Substitutions in a minibinder against a Rieske domain

The target, a Rieske domain-containing protein: MVRQRRKHPVGRLSEFPPGTHRVVRVGRREIGVFNIRGTLYALPNLCPHQTGPLCEGKTTTGTLVAREENDWKFEWAYEGEIVSCPWHGLEYHIPTGKCLAFPEITLRRYEVVVEDGVVKVIL

The starting binder, 68 residues long: GKKAKEIKANKEFYEDFLKHMKKLKIKVPVPENIDTKKFFEVAKKYLRKNGLISAKQLMKLFYEEFIQ

Folding the sequences together gives this model.
Amino acid sequence: MVRQRRKHPVGRLSEFPPGTHRVVRVGRREIGVFNIRGTLYALPNLCPHQTGPLCEGKTTTGTLVAREENDWKFEWAYEGEIVSCPWHGLEYHIPTGKCLAFPEITLRRYEVVVEDGVVKVIL
Amino acid sequence: GKKAKEIKANKEFYEDFLKHMKKLKIKVPVPENIDTKKFFEVAKKYLRKNGLISAKQLMKLFYEEFIQ
């Protein structure tokens, strides 16, 4: 028996304006739905570090990073694409699910579609 | 020479870090005369392992290593 993925409506698109996010419930899961410049992303409201409520912060932001290819200079990066867990401040890149401190930690990402003005999360 | 170039790069990295921490309004009790070579070595060690270092992570590592 093949488990079928289902589309779960979570609200109208107008409830998810660009630059905002909110936590929605889909069955027993809490899911953060983020609108980043018109693209919707969905992450679990669960920090894999110690189960903190990852998506319950009020804002998303960028962060300062330094890399060798940037001559080791700090650069503001990932504007509007970073969520920080409110418990221990671990930073996650929303589009990829990657933890900046521990890149081997990657969040599950749920697919999001918009149909007839309704946002749906696919599980 | 190479030593003078390295010293300049270490100082510039530290100054750039402080400039950006000030923009974030984060107060870190950092000694005025820190060893900028050591500060950069901490950053390089972490970067070698992870491919990048965020300013927030570097602040925690430096505080734990050099400020008690």

The site spans the target's strands and loops. The binder's first helix lies against target L64, W72, F74 and W76, and its second reaches W72, A101 and P103. A binder loop and the start of the third helix form backbone hydrogen bonds with target A66 and L64, and that helix also meets H88 and A101.

All structures and binding outcomes here come from computation, not experiment. Each trial is compared with the reference, the best design so far, and substitutions are always in the binder.

Is I to K at position 53 predicted to give a better, worse or equivalent binder?

Result: Worse. I53, in the loop, makes a backbone hydrogen bond with target A66. Lysine could in principle keep that bond, yet the variant has no reliable pose. A positive charge may be unwelcome so near target R67.

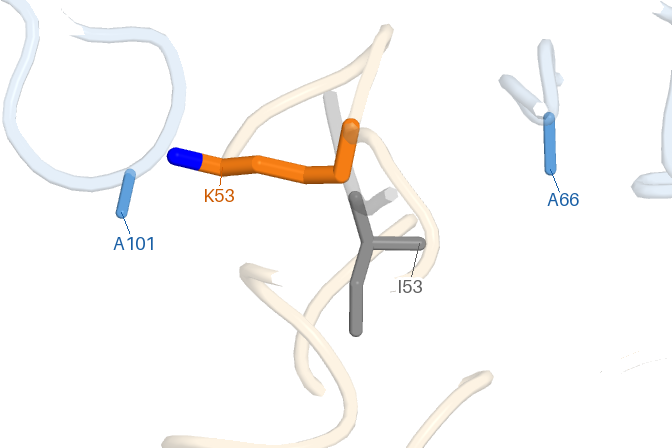
I to K at position 53 near target A66 and A101, with the old side chain gray, the new one orange and target residues blue. These views use one predicted model apiece and draw its polar contacts as dashes; the text counts only contacts that most of the models share.

What would you expect D to Q at position 16 to do to binding?

Result: Probably weaken it. D16, in the first helix, hydrogen bonds to the backbone of target F74. Glutamine is longer and uncharged, and the model no longer places the binder with confidence. The lost charge may matter beside target K73.

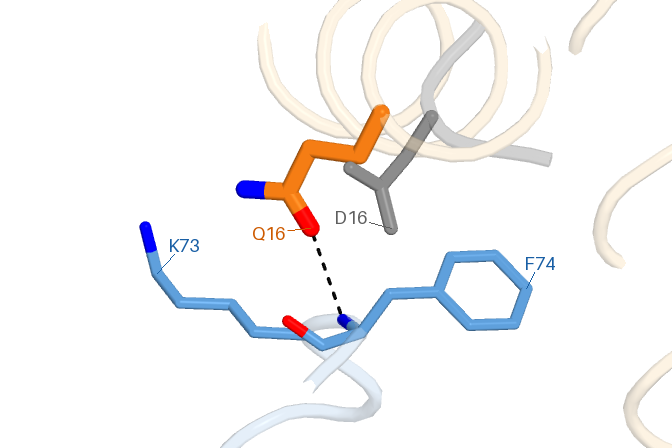
D to Q at position 16, with target K73 and F74.

How do Y to V at position 46 and I to Y at position 53 rate together?

Result: Harmful to predicted binding. Valine cannot make the side-chain hydrogen bond that Y46, in the second helix, offers the backbone of target A101, and tyrosine adds bulk where the loop meets target A66. No dependable pose emerges, and either change could be responsible.

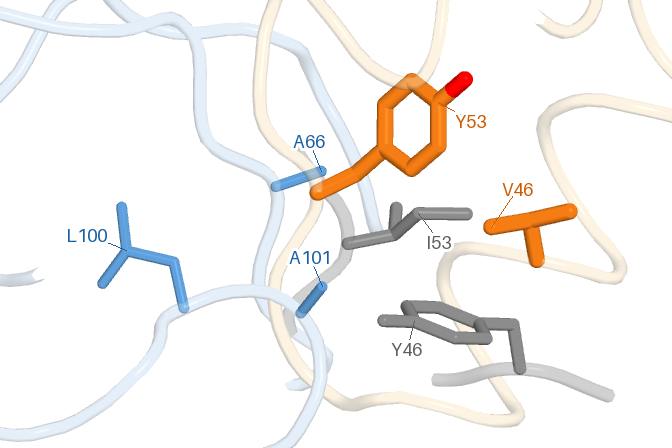
Y to V at position 46 and I to Y at position 53, with target A66, L100 and A101.

How does predicted affinity change with L to F at position 47 plus K to A at position 56?

Result: It falls. L47, in the second helix, rests against target W72, while K56, in the third, only grazes target S84, G89 and E91. One side chain grows and the other loses its length and charge. The variant's placement is uncertain, and the effects cannot be separated.

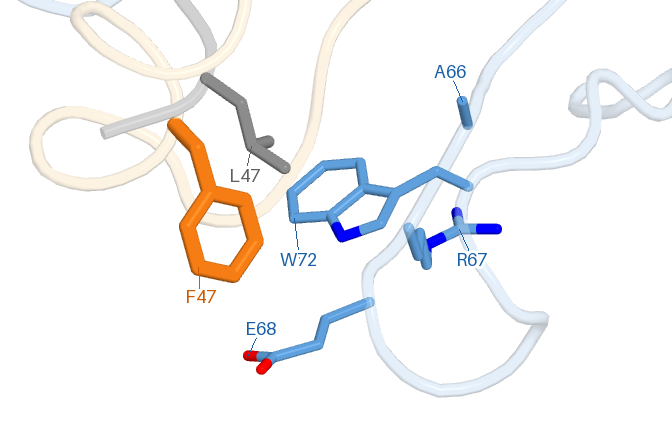
L to F at position 47, with target A66, R67, E68 and W72.

Which is predicted to bind more strongly, the reference or a variant with L to Y at position 52?

Result: The reference. L52, in the loop, lies against target V65 and R67. Tyrosine yields no trustworthy pose, perhaps because its rigid ring fits this spot less well than leucine.

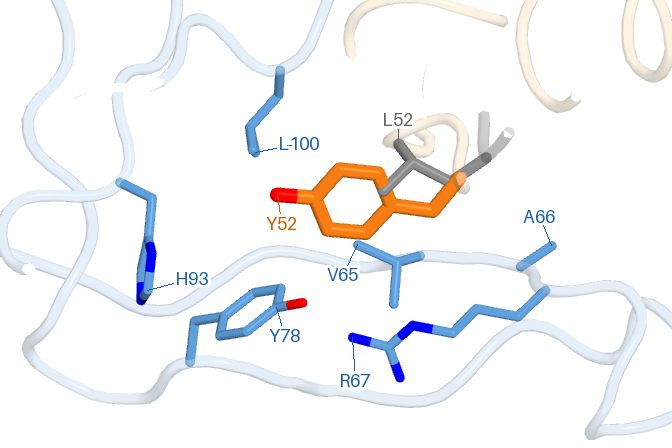
L to Y at position 52, with target V65, R67 and Y78.

Do A to K at position 9 and H to N at position 20 make a better, worse or equivalent predicted binder?

Result: Better, and this variant becomes the reference. Both lie in the first helix. Position 9 has no lasting target contact before or after, and N20 touches target L64 and F74 as histidine did. Elsewhere, binder D16, Y46 and K49 gain contacts with target K73, F102 and P103, respectively. The binder may sit more snugly, but this trial cannot credit either substitution alone.

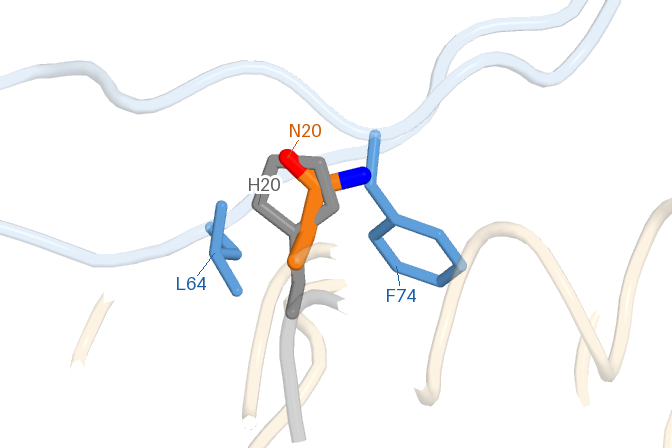
H to N at position 20, with target L64 and F74.

What would you expect from reversing one of those, with N to H at position 20?

Result: Probably no change in binding, so N20 stays. Histidine keeps the contacts with target L64 and F74 and adds a hydrogen bond to the F74 backbone, while binder Y46 loses target F102. Since this variant retains K9, the lysine may underlie the earlier gain, though no direct contact explains how.

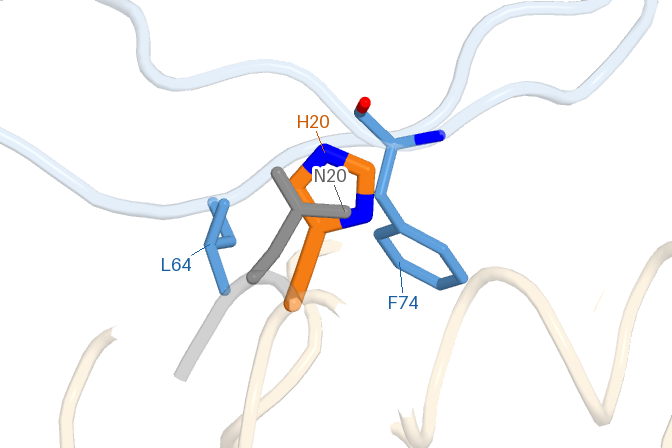
N to H at position 20, with target L64 and F74.

How does I to Q at position 53 rate as a modification?

Result: Most likely neutral for binding, and it is not kept. The backbone bond to target A66 gives way to contacts with V65 and R67. Binder R48 gains a salt bridge to target E68 and a contact with W72, while N20 loses target F74 and Y46 loses F102. Gains and losses seem to cancel, so an uncharged polar residue is tolerable here.

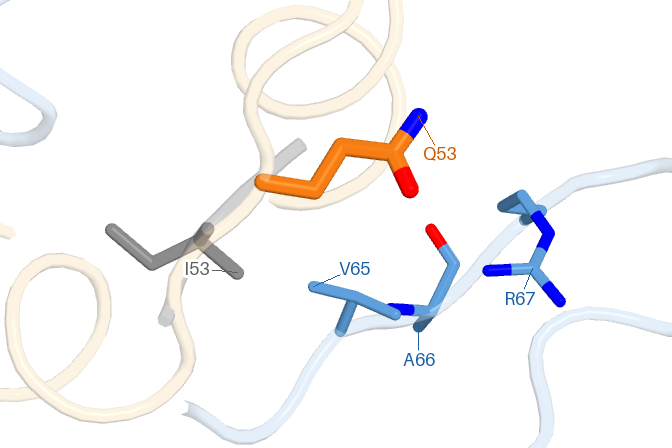
I to Q at position 53, with target V65, A66 and R67.

What happens to predicted affinity with N to Y at position 20?

Result: It falls. Asparagine and histidine both fit against target L64 and F74, but tyrosine leaves the pose unresolved. Its larger ring plausibly crowds the space between the first helix and the target.

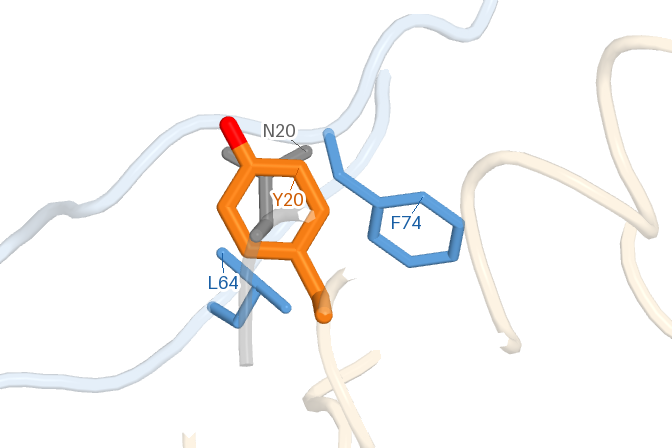
N to Y at position 20, with target L64 and F74.

How does L to I at position 52 rank against the reference?

Result: The reference is predicted to bind more strongly. Isoleucine keeps leucine's contact with target R67 and adds V65, but binder Y46 loses target F102. Branching nearer the backbone may shift the loop, so equal size and greasiness need not mean an equal fit.

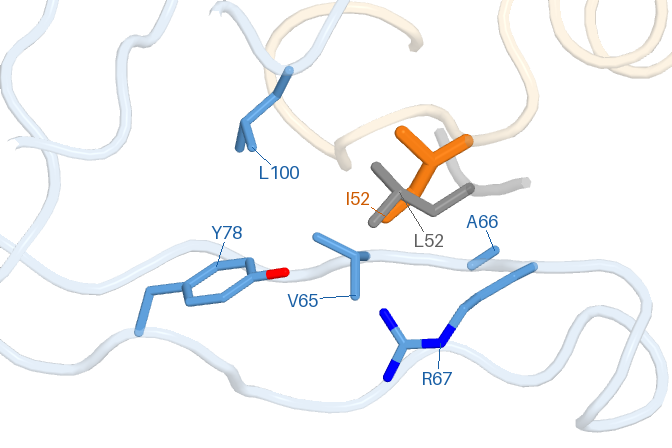
L to I at position 52, with target V65, R67 and Y78.

Is the predicted binder better, worse or equivalent with L to A at position 52 and L to I at position 58?

Result: Worse. A52 touches target V65 instead of R67, and I58, in the third helix, meets target F74, which leucine only brushed in this reference. Several neighbors shift contacts, and binder I53 loses its backbone bond to target A66. A loosened loop is one explanation, though neither substitution is tested alone.

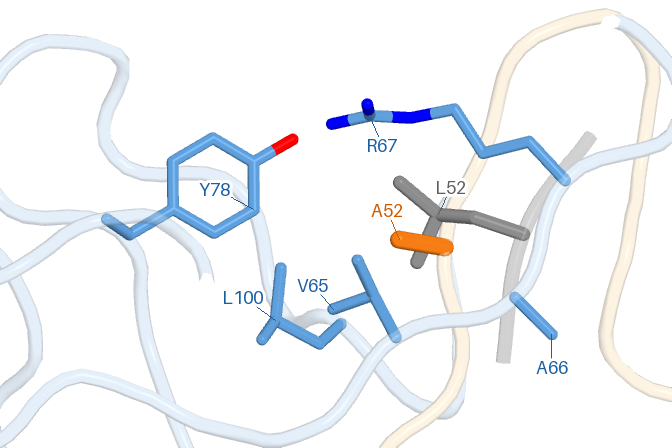
L to A at position 52, with target V65, A66 and R67.

What would you expect L to E at position 24 to do to binding?

Result: Probably strengthen it, and E24 joins the reference. This first-helix residue lies against target L64 and W76 both before and after, so the contacts do not explain the gain. Glutamate may keep its methylene groups against that surface while turning its charge toward water.

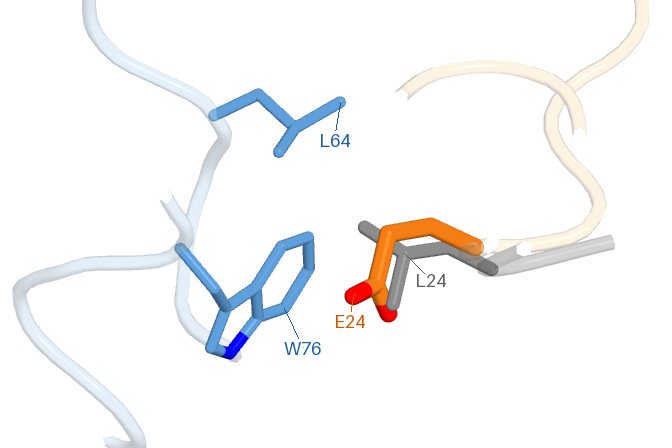
L to E at position 24, with target L64 and W76.

How do D to E at position 16 and Q to I at position 57 rate together?

Result: Very harmful to predicted binding. D16 touches target K73 and bonds to the F74 backbone, while Q57, in the third helix, rests on target A101. The pair lengthens the acid and swaps an amide for a branched hydrocarbon. No credible pose remains to show which is at fault.

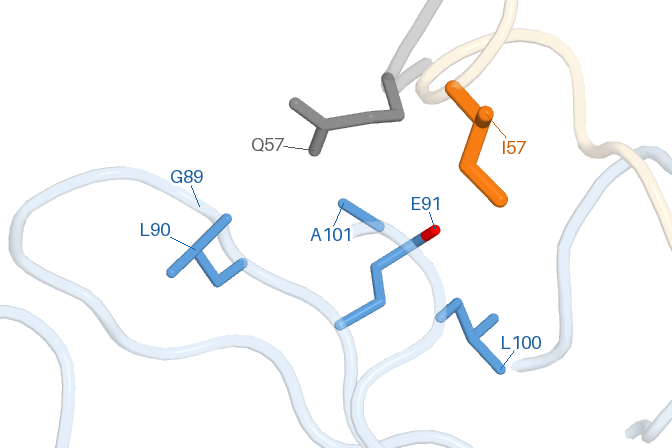
Q to I at position 57, with target G89, L90, E91 and A101.

How does predicted affinity respond to R to N at position 48?

Result: It holds steady, and R48 stays. In the second helix, arginine leans on target W72, whereas asparagine bonds to the backbone of target L100 and touches P103. Such different partners suggest a shifted pose with no net advantage.

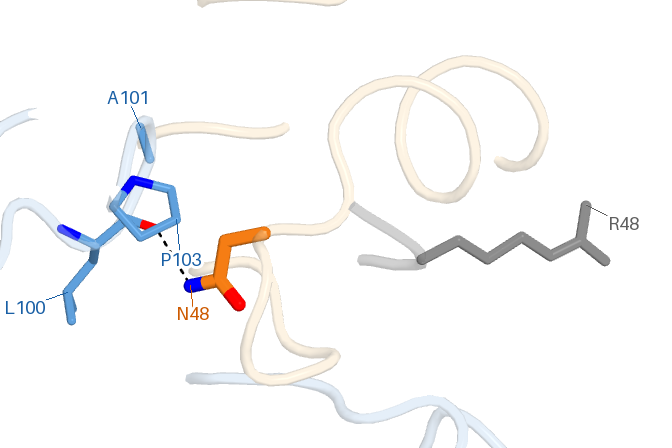
R to N at position 48, with target L100, A101 and P103 and the old binder laid onto the new pose.

Which is predicted to bind more strongly, the reference or a variant with D to S at position 16 and M to Q at position 21?

Result: The reference, by a wide margin. Serine keeps the hydrogen bond to the backbone of target F74 but loses K73. Nearby in the first helix, Q21 only skims target L64, which methionine rested against. The lost charge, the lost nonpolar contact or both could account for it.

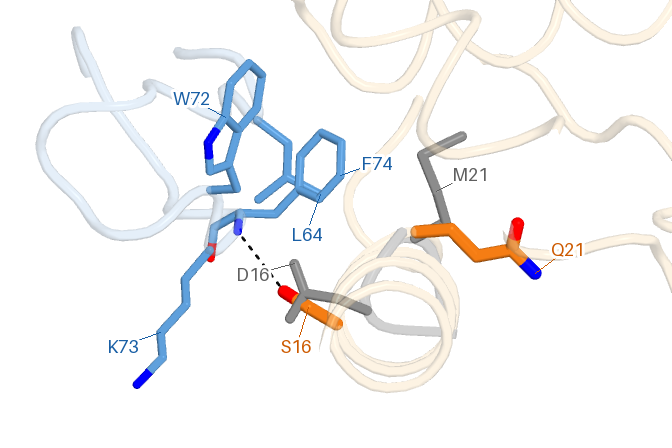
D to S at position 16 and M to Q at position 21, with target L64, K73 and F74.

Does L to F at position 47 alone give a better, worse or equivalent predicted binder?

Result: Much better, and F47 is carried forward. Phenylalanine keeps leucine's contacts with target R67, E68 and W72 and gives up A66. Binder I53 now nestles against target A66 and W72, and Y46 bonds to the backbone of target L100. The broad ring probably fills the space beside W72 more fully. Its earlier loss may reflect the accompanying alanine at position 56 or the different reference.

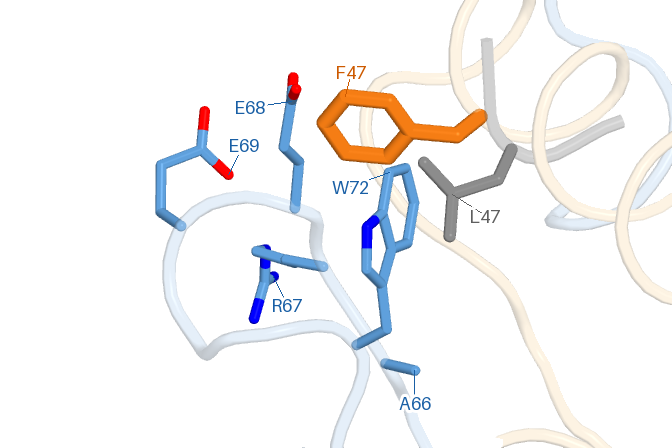
L to F at position 47, with target R67, E68 and W72.

What would you expect A to R at position 55 to do to binding?

Result: Probably weaken it greatly. A55, at the start of the third helix, makes a backbone hydrogen bond with target L64 and tucks against L64 and F74. With arginine the model finds no convincing pose, presumably because so close an approach leaves no room for a long, charged side chain.

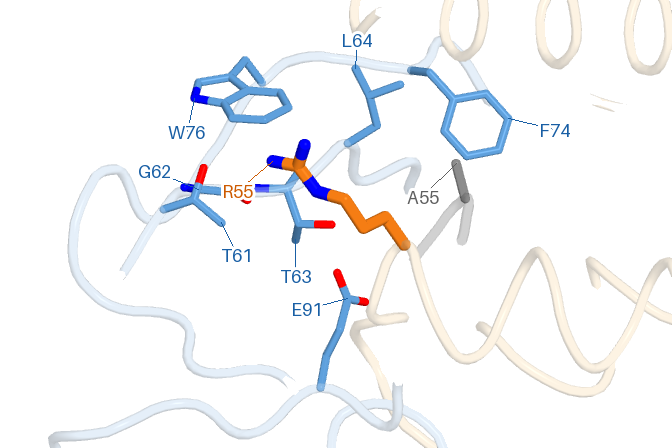
A to R at position 55, with target L64, F74 and W76 and the variant laid onto the earlier design's pose.

How does D to E at position 16 rate on its own?

Result: Most likely neutral for binding, so D16 stays. Glutamate preserves the contact with target K73 and the bond to the F74 backbone, though binder K60 loses its bond to target H88. Charge seems to matter more than length here. This casts suspicion on isoleucine at position 57 in the earlier pair, although the reference has since changed.

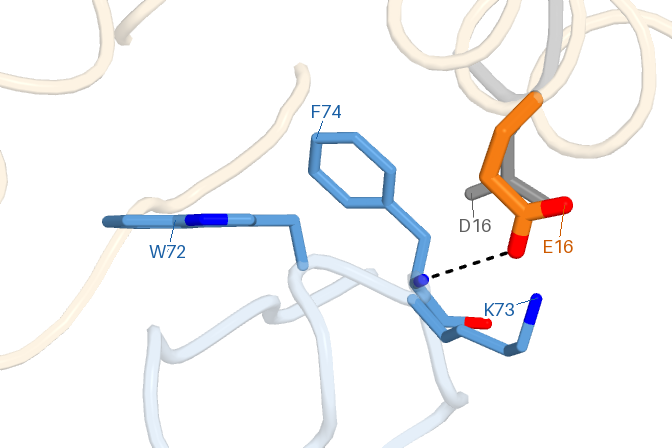
D to E at position 16, with target K73 and F74.

What is the change in predicted affinity with N to D at position 20?

Result: It falls sharply, and no reliable pose is found. Aspartate is almost the same size as asparagine, which points to charge. It would sit against nonpolar target L64 and F74, a helical turn from each of the binder's acidic D16 and E24.

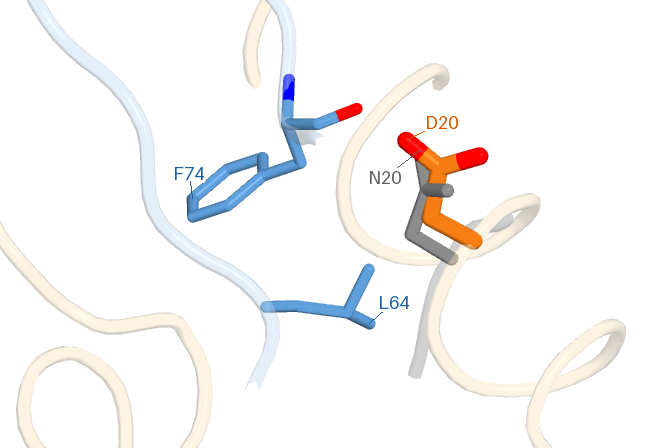
N to D at position 20, with target L64 and F74.

The best design overall carries A to K at position 9, H to N at position 20, L to E at position 24 and L to F at position 47. It has a confidently modelled interface and is predicted to bind far better than the start.

Its sequence: GKKAKEIKKNKEFYEDFLKNMKKEKIKVPVPENIDTKKFFEVAKKYFRKNGLISAKQLMKLFYEEFIQ

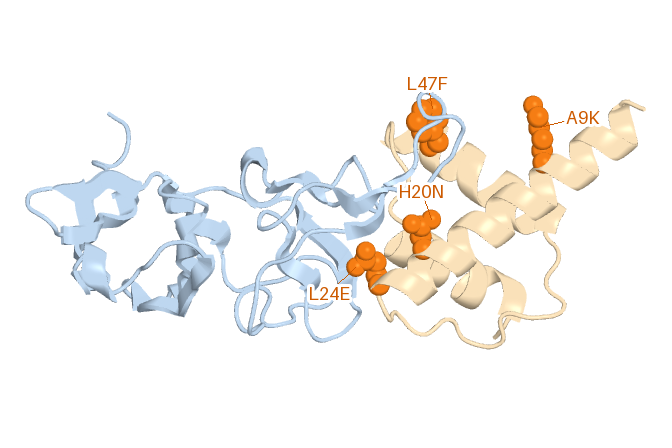
The final complex, with the target pale blue, the binder pale orange and side chains that differ from the start as orange spheres.

For this target, the predictions favor a binder that covers target W72, F74 and L64 while hydrogen bonding to the exposed backbone. Binder F13, F17 and F40 supply aromatic contacts, though none is varied here, and phenylalanine at position 47 gives the largest predicted gain. The loop and third helix do best with leucine at 52, isoleucine or glutamine at 53 and a small alanine at 55. In the final design, I53 and A55 pair with the backbone of target A66 and L64, while Y46, Q57 and K60 bond to that of target L100, G89 and H88.

Along the first helix, the predictions favor an acid at 16, a modestly sized neutral polar residue at 20 and glutamate over leucine at 24, with lysine at 9 a possible indirect help. They disfavor glutamine at 16, tyrosine or aspartate at 20, tyrosine or isoleucine at 52, lysine at 53 and arginine at 55. Changes at 21, 46, 56, 57 and 58 lose only in pairs, so keeping those residues is prudent rather than established.